The target was RNA pyrophosphohydrolase from Actinomycetes.

Target sequence: MSLHSVSVAGVVVREDGRVLVIRRADNGAWEAPGGVLELDEQPEAGACREVLEETGLQVEAVRLTGVYKNMARGVVALVFLCRPVGGEERTSSESVEVRWFTRSEIESHMTEAYAVRVLDALDLEAPPVRTHDGRRLLREPTASGSGIAS

Starting minibinder sequence: LPAAIKNEPYLARVAYLYLETGGDEDSYHILAHAQRKMGVDRVARILGLSEVLSEEQKARIRAVVA

Backbone model:
């Protein structure tokens, strides 16, 4: 029997267009706040909870902005555009820094697989479905026999 | 995934990928969630079943989830 893990993340956009990110304590990587969705938790609520736990900010989820499957790990991530509504920024035991990145900083500090979901939330009207291997986006094979000969 | 790791417990496969990638976000979140749900000792015992992870690799993952 094969199972997937579901994760959630919040792309929190401030009025000046900057995006909330955290720096992980274990390896120093920058990422949007997020984590594994609990079984008894609505996806939007999970994204907001992860933001609050990791950064101290209270947010509201505005809309789903993309779905991202890590093909190597069997993780399906649901990403939500969020806006701040309260709270005060703080670090946590799992995050050593909280910052507000520009688009350029997102592109330069985050790996492709995880940067793209932030950029999609800023750029796209409809949520894409994308696959990746934990570093780069993947191109899915064309369905058997459909577009290859044409 | 190398053939040797594909028959290992799920957390061991995730731990292998965490180490190989330098701590990719998805692997980290799975490990952290497992620690929160079952505790450090249970995670360590599951990882201890791995025949592919070295003792050094197991210790590195224990430090991540501790």
């Amino acid at each position: 029997m094969s199972l997937h893990s579901v994760s959630v993340a919040g792309v929190v956009v401030r009025e000046d267009g900057r995006v909330l990110v955290i720096r992980r304590a274990d390896n120093g990587a920058w990422e949007a706040p997020g984590g594994v969705l609990e079984l008894d938790e609505q996806p939007e609520a999970g994204a907001c909870r992860e933001v609050l736990e990791e950064t101290g900010l209270q947010v509201e989820a505005v809309r789903l902005t993309g779905v991202y499957k890590n093909m190597a790990r069997g993780v399906v991530a649901l990403v939500f555009l969020c806006r701040p509504v309260g709270g005060e920024e703080r670090t946590s035991s799992e995050s050593v820094e909280v910052r507000w990145f520009t688009r350029s900083e997102i592109e330069s500090h985050m790996t492709e697989a995880y940067a793209v979901r932030v950029l999609d939330a800023l750029d796209l009207e409809a949520p894409p479905v994308r696959t990746h291997d934990g570093r780069r986006l993947l191109r899915e094979p064309t369905a058997s026999g459909s577009g290859i000969a044409s | 995934l190398p053939a040797a790791i594909k028959n290992e417990p799920y957390l061991a496969r995730v731990a292998y990928l965490y180490l190989e990638t330098g701590g990719d976000e998805d692997s980290y979140h799975i490990l952290a969630h497992a620690q929160r749900k079952m505790g450090v000792d249970r995670v360590a015992r599951i990882l201890g079943l791995s025949e592919v992870l070295s003792e050094e690799q197991k210790a590195r993952i224990r430090a991540v989830v501790a």

All the structures and binding changes described here were predicted by computation, and none was measured.

## Round 1: D24T+I30N

The binder's loop residue D24 formed a salt bridge with target R73, while I30, on helix 3, rested against target S5 and V75. In the presence of D24T+I30N, predicted binding appeared greatly diminished. The variant could not be placed reliably. Losing either the charge or the hydrophobic contact could have been responsible.

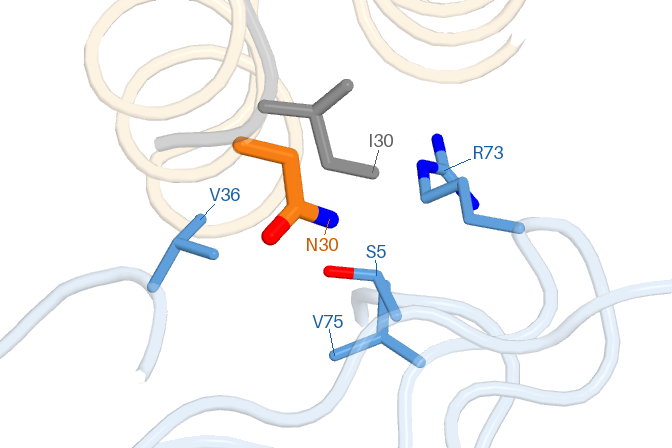
I30N overlaid on the earlier pose, with the old side chain gray, the new one orange, and target S5, V36, R73 and V75 blue. Dashes in these pictures mark polar contacts in a single prediction; some don't hold up in repeat predictions, and the text doesn't count them.

## Round 2: G23Q

Next door to D24, the binder's G23 hydrogen-bonded through its backbone to target R24 and N27. G23Q was predicted to disfavor binding strongly, and no dependable complex emerged. Glycine probably allowed a turn or a close approach that a side chain would obstruct.

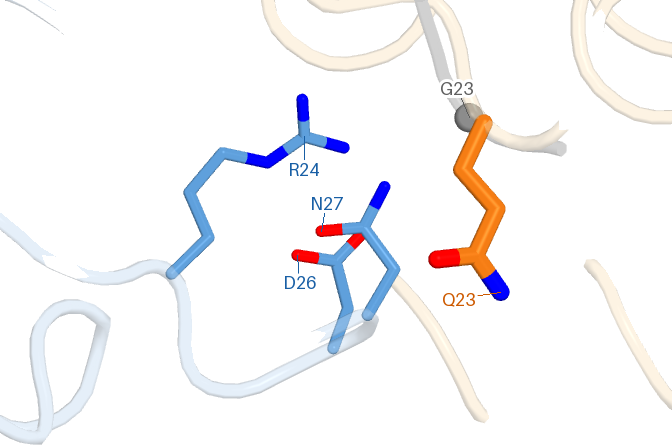
G23Q overlaid on the earlier pose, beside target R24, D26 and N27.

## Round 3: Y10Q+G23K

This round changed the same backbone-bonding glycine along with Y10, a helix 2 residue that grazed target S5 and R73. Under Y10Q+G23K, computed affinity moved sharply downward, leaving the binding geometry uncertain. Given round 2, losing glycine may have been enough, although Y10Q was never tested alone.

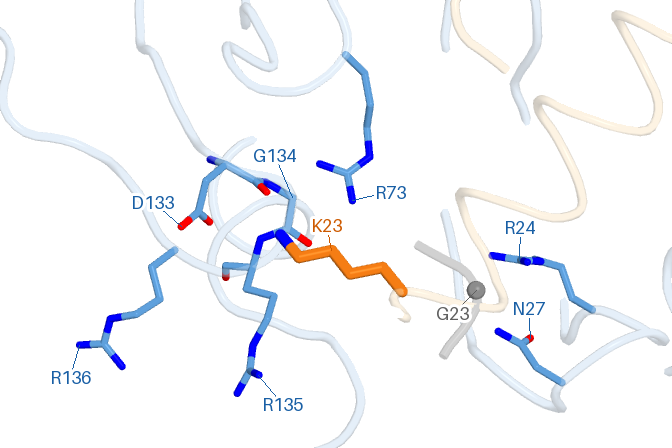
G23K overlaid on the earlier pose, near target R24, N27, R73 and D133 through R136.

## Round 4: D24Y

Here the binder's D24, which lay against target R73 and paired with its charge, became tyrosine. For D24Y, the predicted verdict was strongly unfavorable. No trustworthy arrangement was found, and a bulky neutral ring was presumably a poor substitute for a small acid beside arginine.

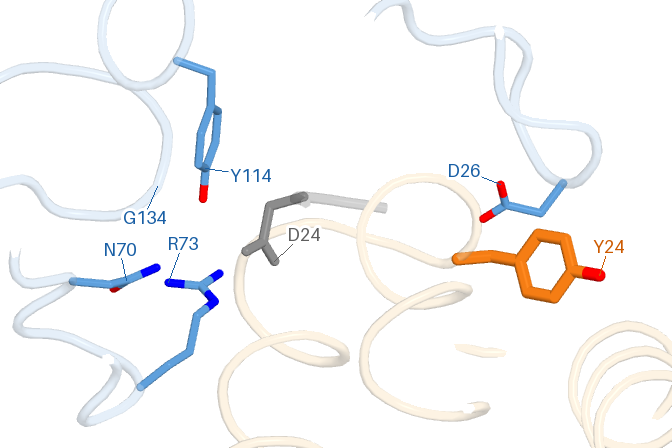
D24Y overlaid on the earlier pose, near target N70, R73 and Y114.

## Round 5: D26F

The binder's D26, on helix 3, hydrogen-bonded to target N70 and Y114 and nestled against both and V75. With D26F, modelled binding appeared much weaker. The new contacts were unresolved, but phenylalanine cannot make those side-chain hydrogen bonds, which likely mattered.

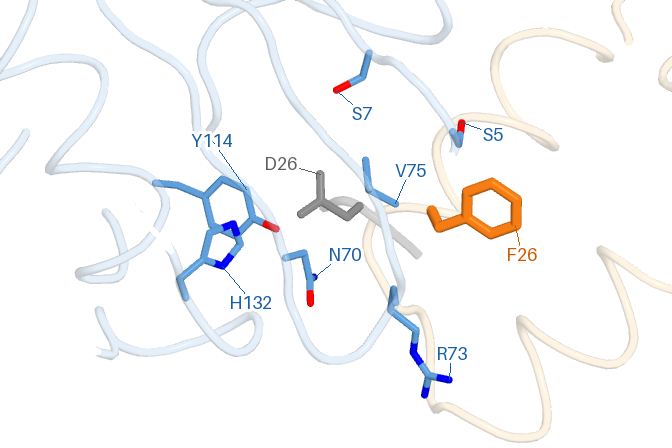
D26F among target N70, V75, Y114 and H132.

## Round 6: L17D+Y28R

On the binder's helix 2, L17 leaned on target R73; on helix 3, Y28 lay against target R24 and D26. L17D+Y28R was predicted to disfavor binding.

D17 still touched R73, and R28 formed salt bridges with target E31, E54 and E94, but sat near the positive R24. Despite gains elsewhere, the hydrogen bonds from binder G23 to target N27 and binder H29 to target E31 disappeared. Those losses and the repulsion may have outweighed the new bridges, though neither mutation could be blamed alone.

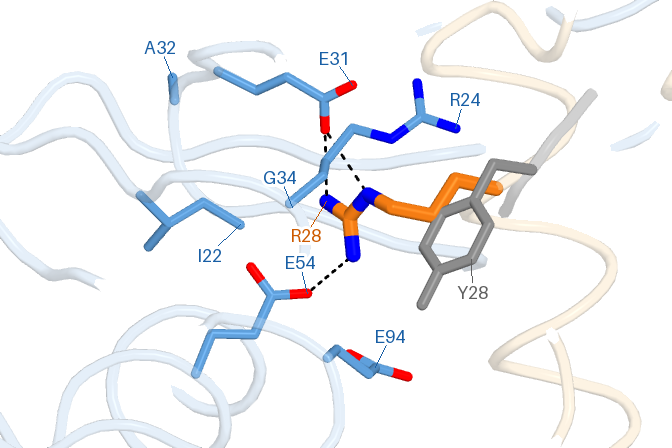
Y28R with target R24, E31, E54 and E94.

## Round 7: D24Y+D26Q

Two binder aspartates changed together: D24, the partner of target R73, and D26, the partner of target N70 and Y114. Under D24Y+D26Q, expected affinity fell steeply, with no convincing docked structure. D24Y had done as much alone, so this said little about glutamine.

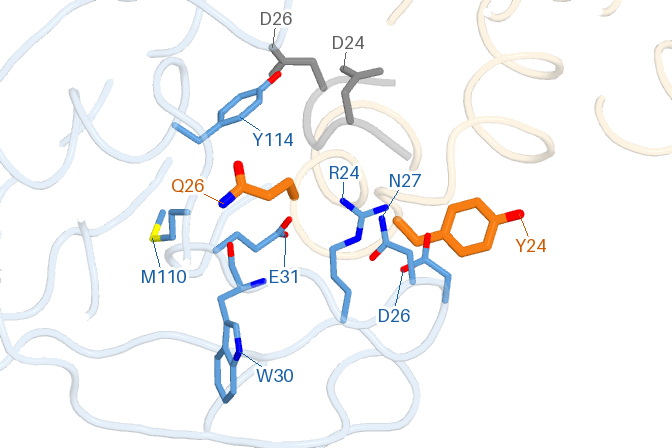
D24Y+D26Q overlaid on the earlier pose, near target R24, N27, E31 and Y114.

## Round 8: I30L

The binder's I30, in contact with target S5 and V75, became its isomer leucine. For I30L, the computed verdict was favorable, and this variant became the baseline.

L30 kept the V75 contact but lost S5, and binder D24 no longer pressed against target R73. The contacts did not explain the gain; perhaps leucine's shape fitted more comfortably.

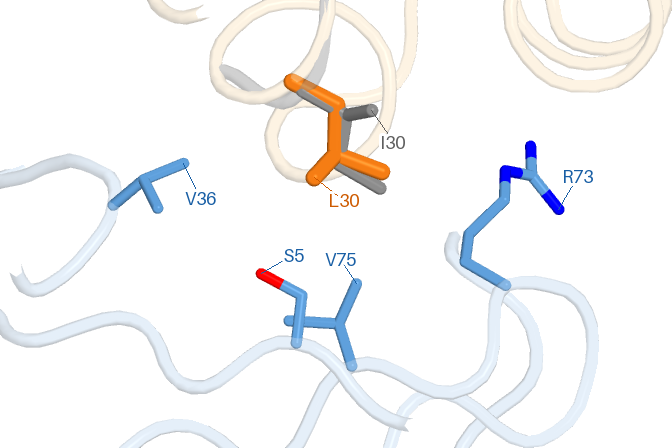
I30L beside target S5, V36, R73 and V75.

## Round 9: D26E

This mutation lengthened the binder's D26, bonded to target N70 and Y114, by one carbon. In the presence of D26E, predicted binding appeared severely reduced, and the binder's placement became unreliable. Because the charge was preserved, the site probably depended on aspartate's exact reach.

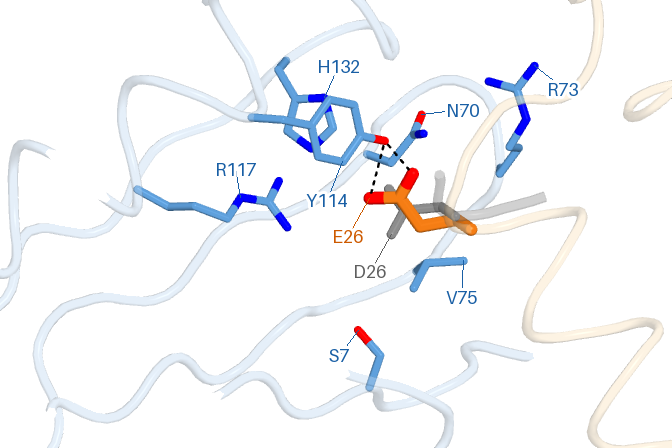
D26E among target N70, V75, Y114 and R117.

## Round 10: D26W+H33A

The same aspartate changed alongside H33, farther along the binder's helix 3, which touched target V36 and hydrogen-bonded to E38. D26W+H33A was predicted to disfavor binding heavily, and gave no credible complex. Tryptophan likely overfilled a site that had already rejected phenylalanine and glutamate; the effect of H33A remained unknown.

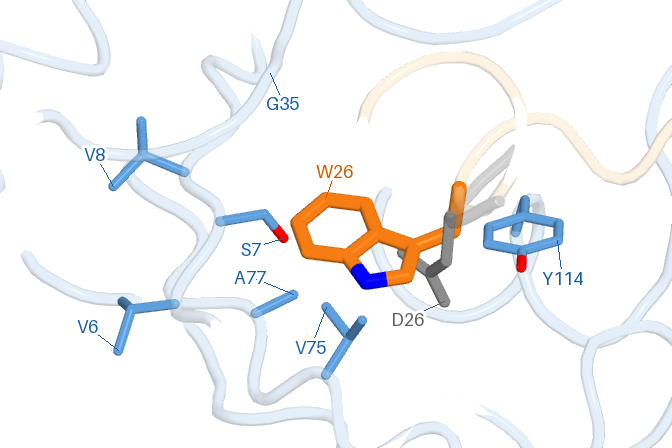
D26W overlaid on the earlier pose, near target S7, V75 and Y114.

## Round 11: L30V+R36K

On the binder's helix 3, L30 touched target V75, while R36 bridged to target E94 and lay near the like-charged R49. Under L30V+R36K, modelled affinity moved upward, and both mutations entered the baseline.

V30 only brushed target S5, V36 and V75. K36 paired with target E53, still close to R49. Binder Y10 gained a hydrogen bond to the backbone of target R73, D24 settled against R73 again, and the backbone of binder D26 bonded to target Y114. A smaller residue at 30 or the new salt bridge may have improved the seating, but their effects were not separated.

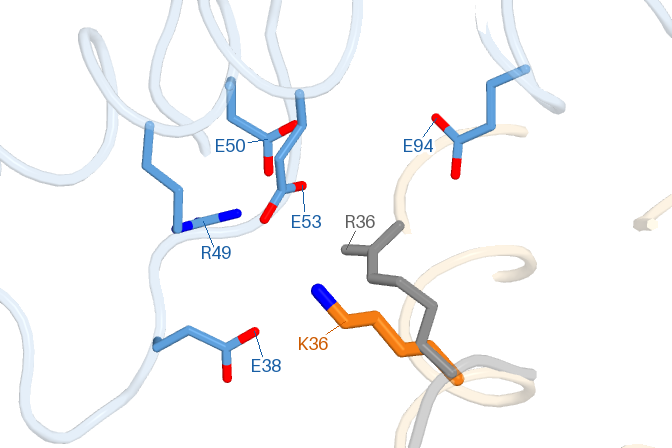
R36K with target E38, R49, E53 and E94.

## Round 12: L17G+E25I

Binder L17 now rested on target A72 and R73. E25, on helix 3, touched target Y114 and E31, whose negative charge it shared. For L17G+E25I, the predicted verdict was unfavorable.

I25 kept both contacts without the repulsion, but G17 scarcely reached R73, and the D24 packing and D26 backbone bond gained in round 11 were lost. Glycine's missing side chain and poor support for helices may have outweighed any electrostatic relief, though isoleucine could also have contributed.

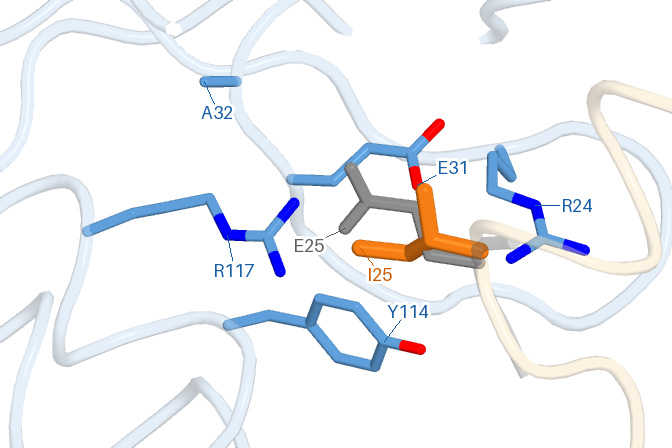
E25I beside target R24, E31 and Y114.

## Round 13: T21D+D24H

The binder's T21, on helix 2, skimmed target R73, while D24 held its salt bridge to R73 and hydrogen-bonded to target Y114. With T21D+D24H, computed binding appeared greatly diminished, and no arrangement was dependable. An acid at 21 apparently could not stand in for the one removed at 24.

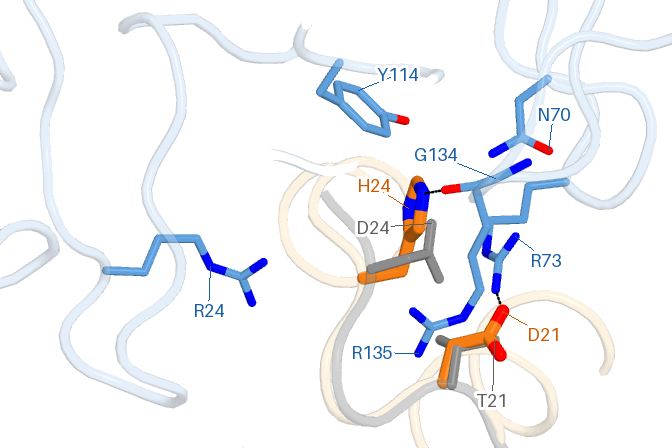
T21D+D24H near target N70, R73, Y114 and R135.

## Round 14: V64I

V64, on the binder's helix 5, made only glancing contact with target D26. V64I was predicted to disfavor binding strongly, leaving the complex unresolved. So faint a contact did not explain this; the extra carbon might have disturbed the binder's own packing.

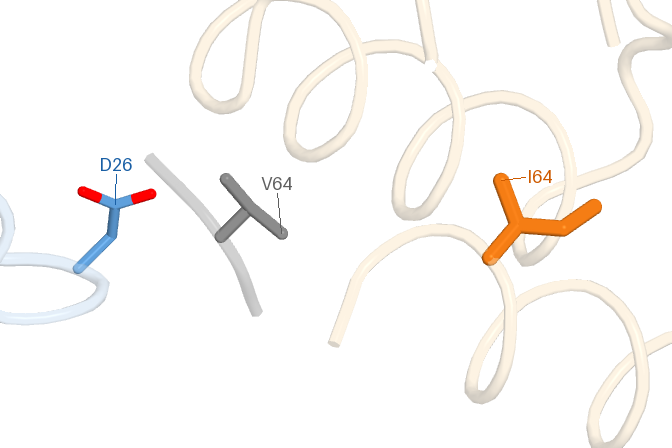
V64I overlaid on the earlier pose, beside target D26.

## Round 15: A3E

A3, on the binder's helix 1, had no consistent contact with the target. Under A3E, expected affinity hardly moved, and the baseline was kept. Glutamate found no lasting partner either, presumably because it lay away from the interface.

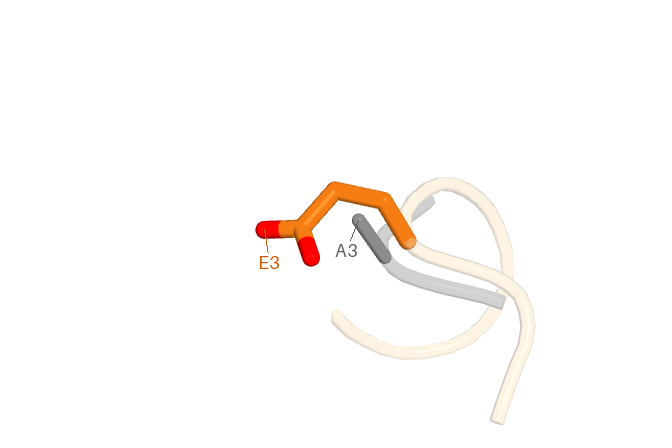
A3E, with no target residue close enough to draw.

## Round 16: Y28K

The binder's Y28, lying against target R24 and D26, became lysine. For Y28K, the modelled verdict was strongly unfavorable.

K28 bridged to target E31 and still touched the positive R24, but lost target D26. Binder Y10 gained contacts with target S5 and G74. As in round 6, salt bridging seemed poor compensation for replacing an aromatic ring with a positive charge beside arginine.

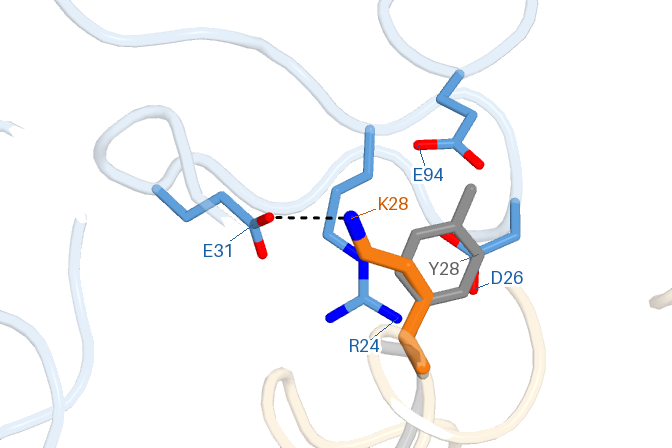
Y28K with target R24, D26, E31 and E94.

## Round 17: T21S

This mutation removed a methyl group from the binder's T21, which lightly touched target R73. In the presence of T21S, predicted binding appeared enhanced, and the mutation joined the baseline.

S21 remained a marginal contact, but the backbone of binder L17 gained a hydrogen bond to R73, and binder D24 came to rest against target Y114. The smaller side chain may have let its neighbors settle closer.

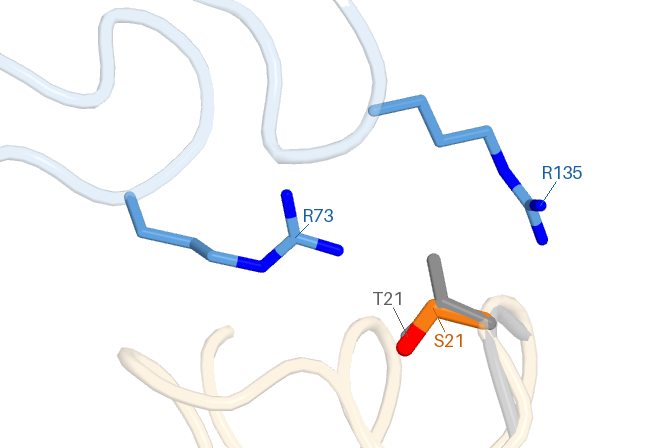
T21S beside target R73 and R135.

## The final design and what the target wanted

The best design overall carried T21S+I30V+R36K and ranked far above the start in predicted binding, with a confidently modelled interface.

Final sequence: LPAAIKNEPYLARVAYLYLESGGDEDSYHVLAHAQKKMGVDRVARILGLSEVLSEEQKARIRAVVA

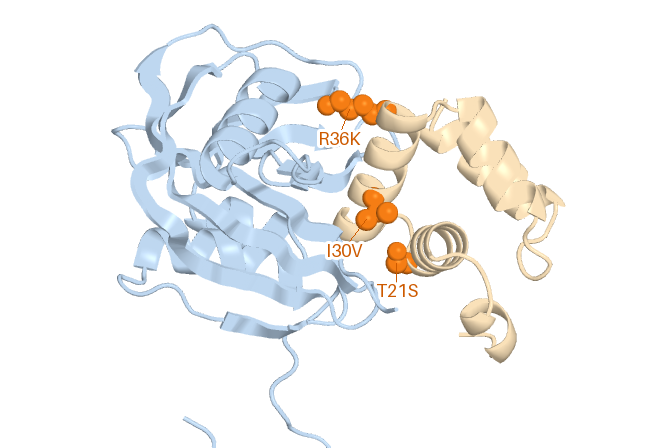
The final complex, with the target pale blue, the binder pale orange, and side chains that differ from the start as orange spheres.

The predictions favored an interface built on the binder's loop and helix 3. That meant glycine at 23 for backbone bonds to target R24 and N27, aspartate at 24 for target R73 and Y114, aspartate at 26 for target N70 and Y114, and tyrosine at 28 against target R24 and D26. Binder L17, Y18, S27, H29, H33 and K37 added contacts, though none was tested alone.

Around that core, the predictions favored modest substitutions: serine at 21 and a hydrophobic residue at 30, best as valine combined with lysine at 36, which ended up paired with target E38 and E53. They argued against adding a side chain at 23, replacing either aspartate (even with glutamate at 26), putting a positive charge at 28, or enlarging V64 to isoleucine. Preserving size and shape seemed to matter more than adding salt bridges.